Side-chain changes in a minibinder designed against phosphoglycolate phosphatase

The target was phosphoglycolate phosphatase from Eubacteriales, with the sequence: MKHKAVIFDMDGTLVNSIYALTYSINNVLEKHGMEKISVEQCKLFVGNGIKELVRKAAGIDNPDDERLALYYGDMIDEYSRNWDFEMYVYDGITELLDFLKKNGIKLGVNTNKNENIAKLIVDKYFPGYFSYMVGGRPSVPRKPDPAGALLIAEKFGVKPEECVYLGDSNVDIKTAKIANMYAAGALWGFRSREELLMAGADVVIEKPDELIKIFLNPS

The starting design was a minibinder of 90 residues: GKRRRFRLRITIKNIKFSGPVFAYVSLYNKSDDDDELSDRELDTDTFRVRAKDKKITINVTFTVDEDDVGDDVYVRVEVVDKDIKVIIYV

All structures and outcomes here were predicted by computer, not measured, and real binding may differ.

The first trial, P20I+D45I, produced a large predicted loss against the starting design. Binder Pro20, in a loop, had rested against target Glu35 and hydrogen-bonded through its backbone to target Gln41, while Asp45, on the binder's third strand, had formed a salt bridge with target Lys56. The variant could not be placed reliably on the target. Isoleucine offers neither proline's rigidity nor aspartate's charge, so either change could have been responsible.

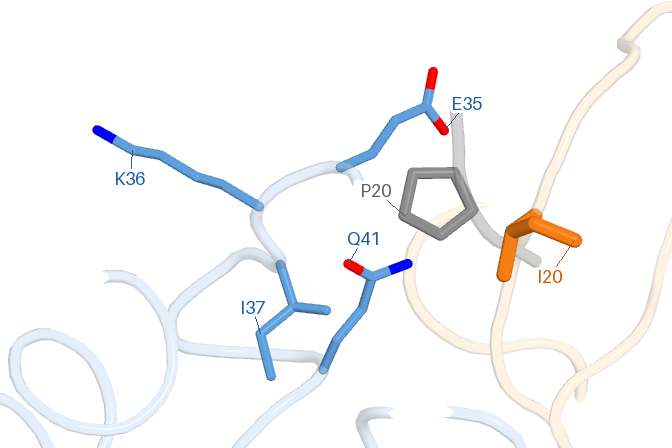
P20I near target Glu35, Ile37 and Gln41, overlaid on the earlier design's pose, with the old side chain gray, the new one orange and target residues blue. Dashes in these pictures mark polar contacts in a single prediction; only those that persist from model to model count as bonds in the text.

The second trial, F22K, also gave a large predicted loss. Phe22, on the binder's second strand, had packed against target Ile37, Gln41 and Phe45, and with lysine there the binder's position became uncertain. This mostly nonpolar patch probably suited an aromatic ring better than a flexible side chain whose charge is costly to bury.

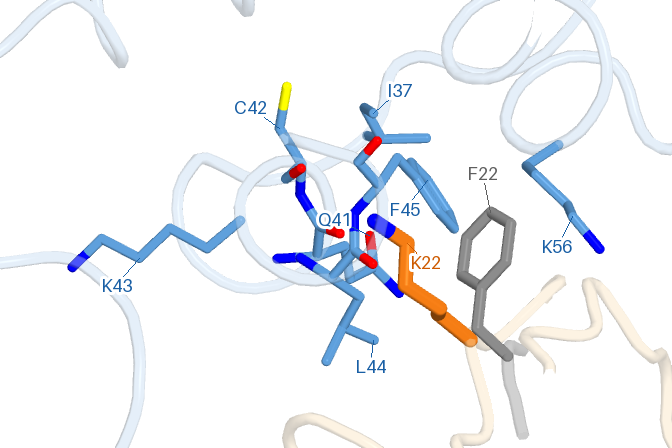
F22K overlaid on the earlier pose, with target residues including Ile37, Gln41 and Phe45.

With R40I, the third trial, the predicted loss was again large. Arg40, on the binder's third strand, had lain against Gly200 in a target loop, and no dependable arrangement emerged for the variant. Short, branched isoleucine may have lacked the reach of arginine, although that contact hardly explained the size of the effect.

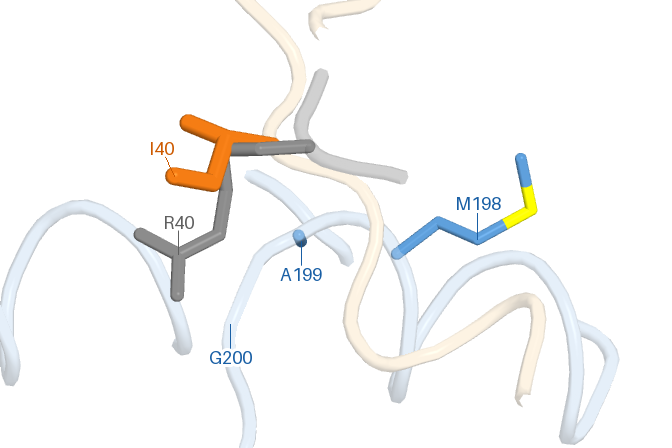
R40I overlaid on the earlier pose, beside target Met198, Ala199 and Gly200.

The fourth trial, F47Y, brought a predicted gain and became the working design. Neither phenylalanine nor tyrosine at this third-strand position kept a consistent contact with the target, but binder Tyr24 now packed against target Leu44. The added hydroxyl may have acted indirectly, by adjusting how the binder's strands met the target.

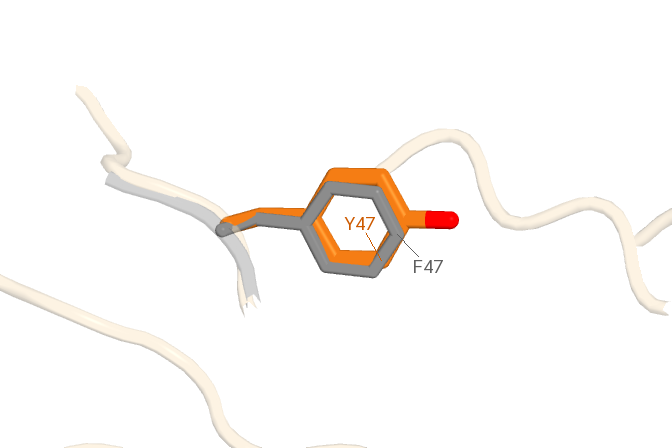
F47Y in the binder, with no target residue close enough to be drawn.

Y24S, the fifth trial, led to a large predicted loss. In the working design, Tyr24 had extended from the second strand to pack against target Leu44 and hydrogen-bond to target Asn170 and Glu195. Serine only grazed Leu44. Binder Phe22 also lost contact with target Ala57, and new contacts from binder Glu41, Thr46 and Arg48 did not compensate. Serine retains a hydroxyl, but without the ring it presumably could not carry that group to its partners.

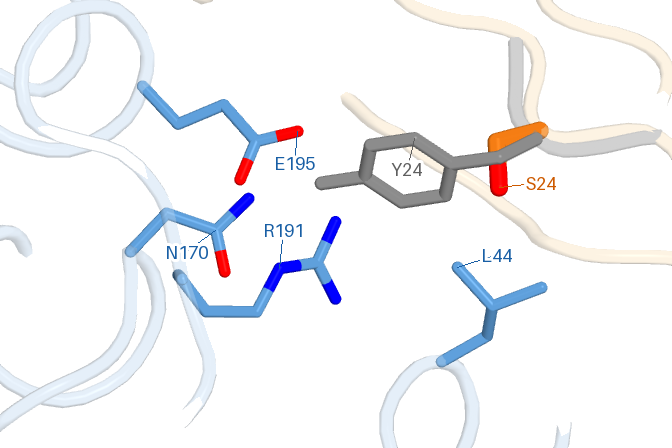
Y24S with target Leu44, Asn170, Arg191 and Glu195.

The sixth trial combined two changes, S18N+E36P, for a predicted loss. Both lay in binder loops. Position 18 had no lasting contact with the target, and position 36 only brushed target Met198 before and after, so the contacts left the result unexplained.

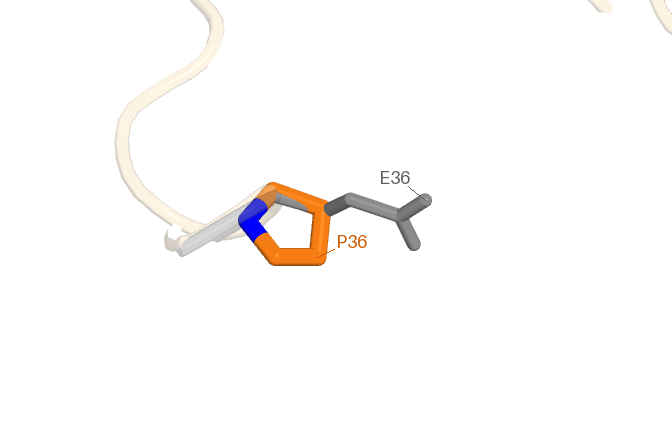
E36P in the binder, with no target residue near enough to be shown.

In the seventh trial, T46A resulted in a predicted loss. Like threonine, alanine at this third-strand position packed against target Phe45 and made a backbone hydrogen bond to target Lys56. Elsewhere, however, binder Phe22 parted from target Ala57, and binder Tyr24 from target Leu44. Threonine's branched side chain favors strand geometry, and it may have helped hold those aromatic residues in place.

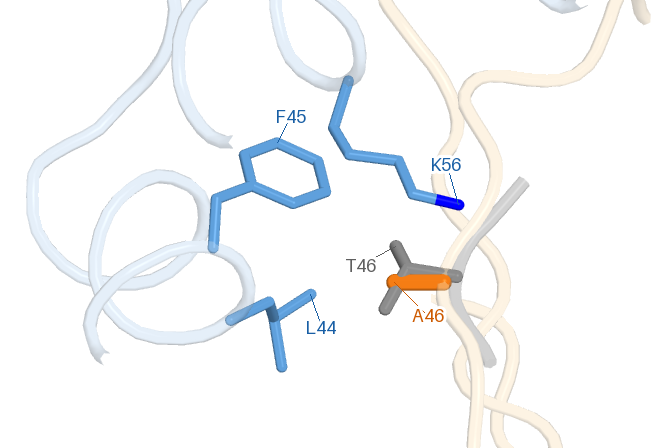
T46A with target Leu44, Phe45 and Lys56.

The eighth trial introduced R48N, and a large predicted loss followed. Arg48, on the binder's third strand, had hydrogen-bonded to the backbone of target Ala57 and leaned on target Gly59. The variant had no well-defined placement. Asparagine can also donate hydrogen bonds, but it was probably too short to reach the end of this target helix.

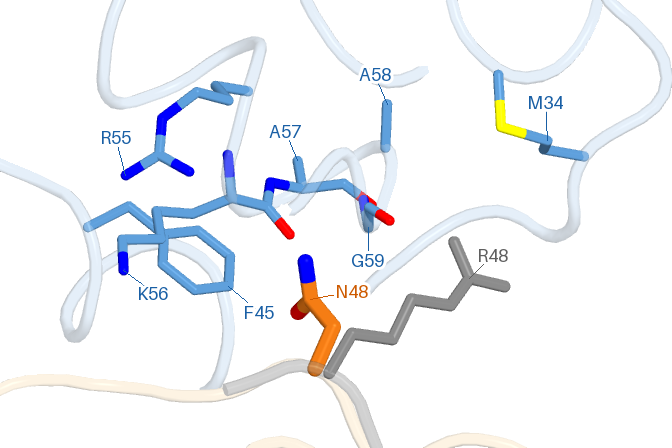
R48N overlaid on the earlier pose, with target residues including Lys56, Ala57 and Gly59.

K16E+E36P, the ninth trial, yielded a predicted gain, and both changes joined F47Y in the working design. Binder loop position 16 made no persistent target contact with either side chain, and binder position 36 still only skimmed target Met198. Altered surface charge or a stiffer loop might have helped, but the contacts offered no explanation. Neither change was tried alone, and E36P had also been part of the sixth trial's predicted loss, so the credit belonged to the pair.

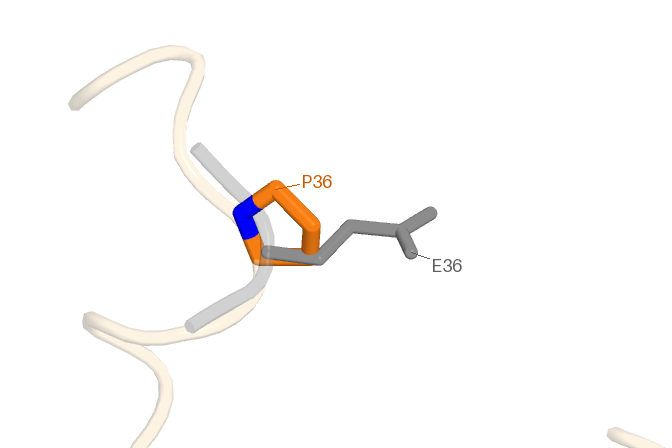
E36P in the binder, with no target residue within drawing distance.

For T44S, the tenth trial, the outcome was a predicted loss. Thr44, on the binder's third strand, had hydrogen-bonded to target Asn170, and serine did the same. The contacts therefore did not account for the difference, though threonine's extra methyl group may have steadied the strand or oriented the hydroxyl.

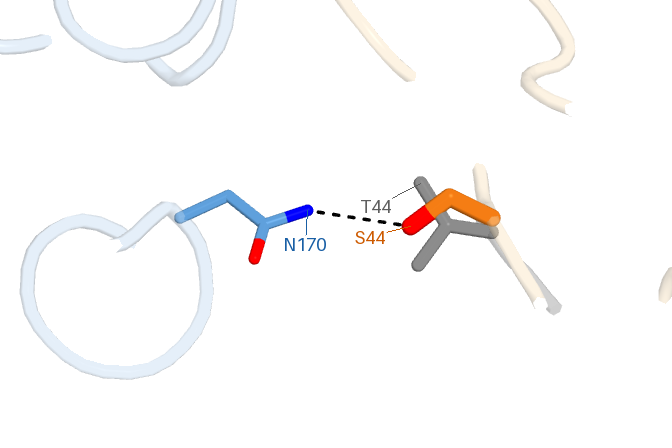
T44S beside target Asn170.

The eleventh trial applied T46A to the updated working design and again returned a predicted loss. Alanine kept the contacts with target Phe45 and Lys56 and added packing against target Leu44, while binder Arg48 gained a hydrogen bond to the backbone of target Glu35. However, the hydrogen bonds from binder Pro20 to target Gln41 and from binder Thr44 to target Asn170 disappeared, as did the packing of binder Phe22 against target Ala57. Such scattered effects again suggested that threonine helped seat the whole binding face.

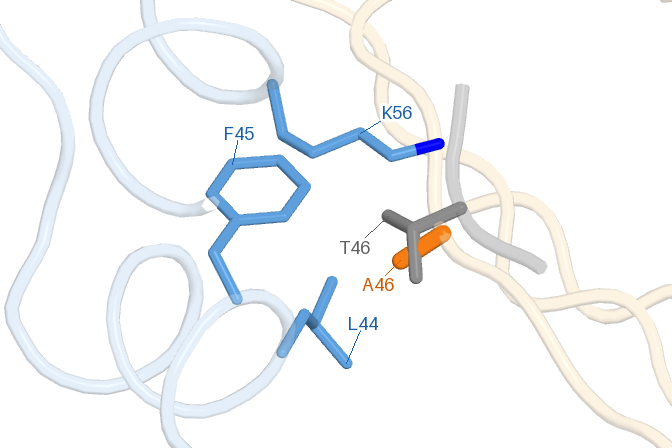
T46A beside target Leu44, Phe45 and Lys56.

E41F, in the twelfth trial, came out as a predicted loss. Glu41, on the binder's third strand, had hydrogen-bonded to target Asn170 and formed a salt bridge with target Lys174, despite lying near the like charge of target Glu195. Phenylalanine kept the main-chain hydrogen bond with target Met198 and packed against target Asn170, Lys174 and Ala199, but could not make the polar side-chain interactions. Binder Arg40, Thr44 and Thr46 also lost their earlier hydrogen bonds, although Asp45 and Thr46 found new partners. The site appeared to favor a carboxylate over added nonpolar bulk.

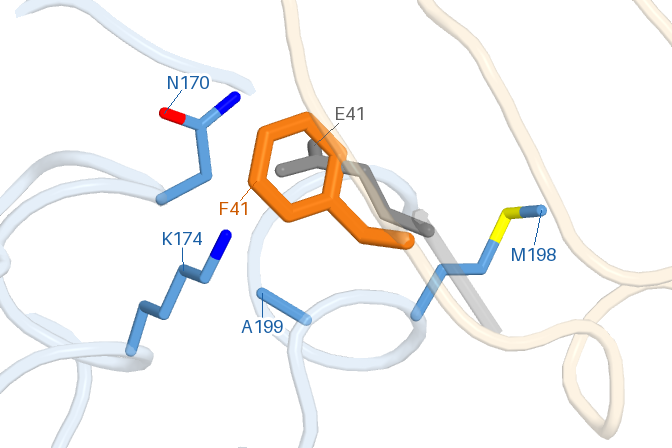
E41F with target Asn170, Lys174, Met198 and Ala199.

The thirteenth trial, Y24L+R40K, carried a large predicted loss. Binder Tyr24 had by then been packing against target Leu44 and Glu195 and hydrogen-bonding to target Asn170, Arg191 and Glu195, whereas leucine scarcely reached Arg191 and Glu195. Binder Arg40 had bonded to the backbone of target Leu197 and covered target Gly200, whereas lysine made only glancing contact with target Met198. Binder Thr44 also lost its bond to target Asn170. Retaining hydrophobicity at one site and positive charge at the other was apparently insufficient, though the two effects could not be separated.

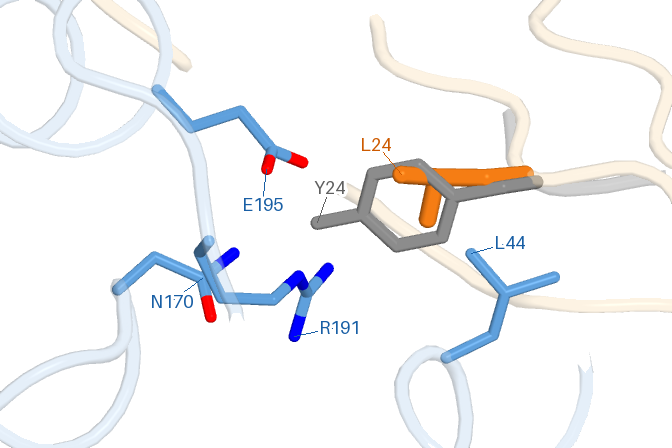
Y24L with target Leu44, Asn170, Arg191 and Glu195.

In the fourteenth trial, T46A+I87V gave a predicted loss. Position 87, on the binder's sixth strand, had no stable target contact in either form. Binder Ala46 preserved the local contacts, but binder Phe22 and Thr44 again separated from target Ala57 and Asn170, respectively. This resembled T46A alone, suggesting that I87V failed to offset it.

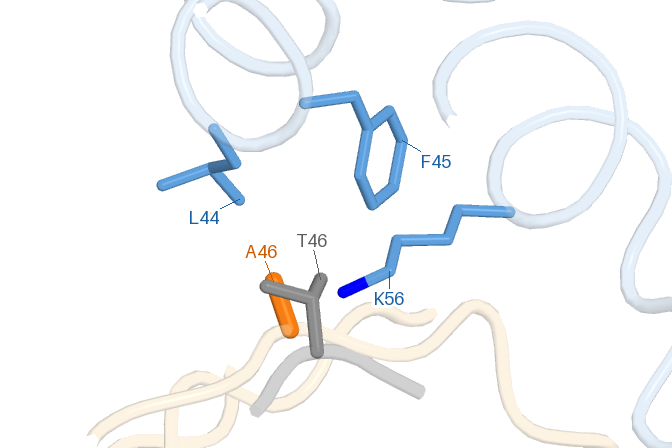
T46A near target Leu44, Phe45 and Lys56.

S18N+T44S, the fifteenth trial, produced a large predicted loss. Binder Asn18 made no regular target contact and binder Ser44 kept the bond to target Asn170, but binder Tyr24 lost its packing against target Leu44 and its hydrogen bond to target Glu195. Because T44S alone had cost less in the same working design, S18N probably added to the damage, perhaps by altering its loop.

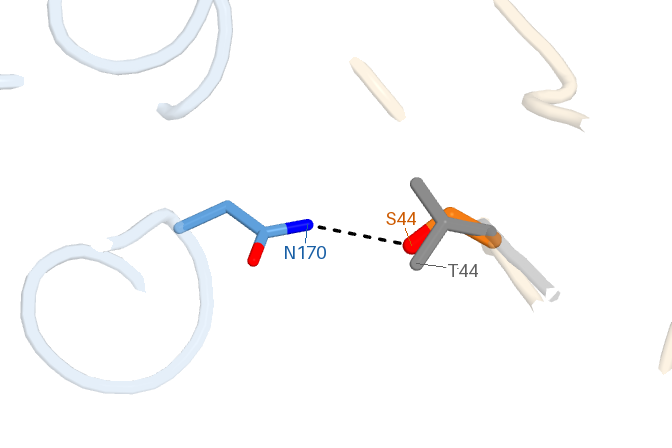
T44S next to target Asn170.

The best design overall was that of the ninth trial, K16E+E36P+F47Y, which showed a large predicted gain over the start and a confidently modelled interface. Its sequence was: GKRRRFRLRITIKNIEFSGPVFAYVSLYNKSDDDDPLSDRELDTDTYRVRAKDKKITINVTFTVDEDDVGDDVYVRVEVVDKDIKVIIYV

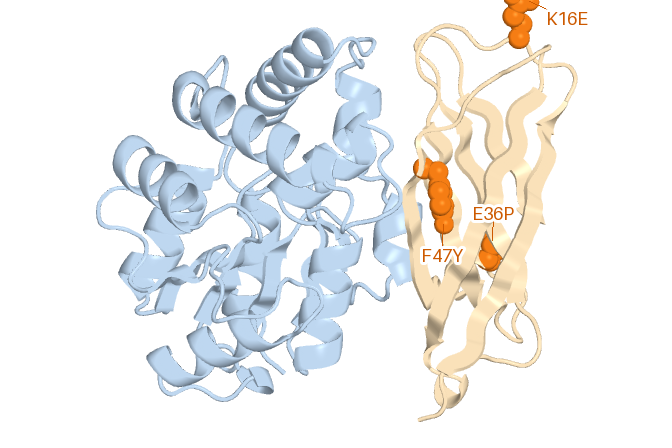
The whole final complex, with the target pale blue, the binder pale orange and the side chains of K16E+E36P+F47Y as orange spheres.

Taken together, the predictions favored a binder that met this target mainly through its second and third strands. On the second strand, they preferred phenylalanine at position 22, against target Ile37 and Phe45, and tyrosine at 24, whose ring and hydroxyl spanned target Leu44, Asn170, Arg191 and Glu195. On the third, they preferred long arginines at 40 and 48 to reach the target backbone, glutamate at 41 for target Asn170 and Lys174, and threonines at 44 and 46. Binder Pro20 and Asp45 also appeared worth keeping, although they were changed only together, while the contacts of binder Tyr28, Leu37 and Val80 went untested.

The predictions disfavored shortening the contact side chains, putting a charge on the nonpolar patch, exchanging salt bridges for hydrophobic bulk and, probably, placing asparagine at binder position 18. The predicted gains came from changes with little or no direct target contact, which left the main interface residues intact.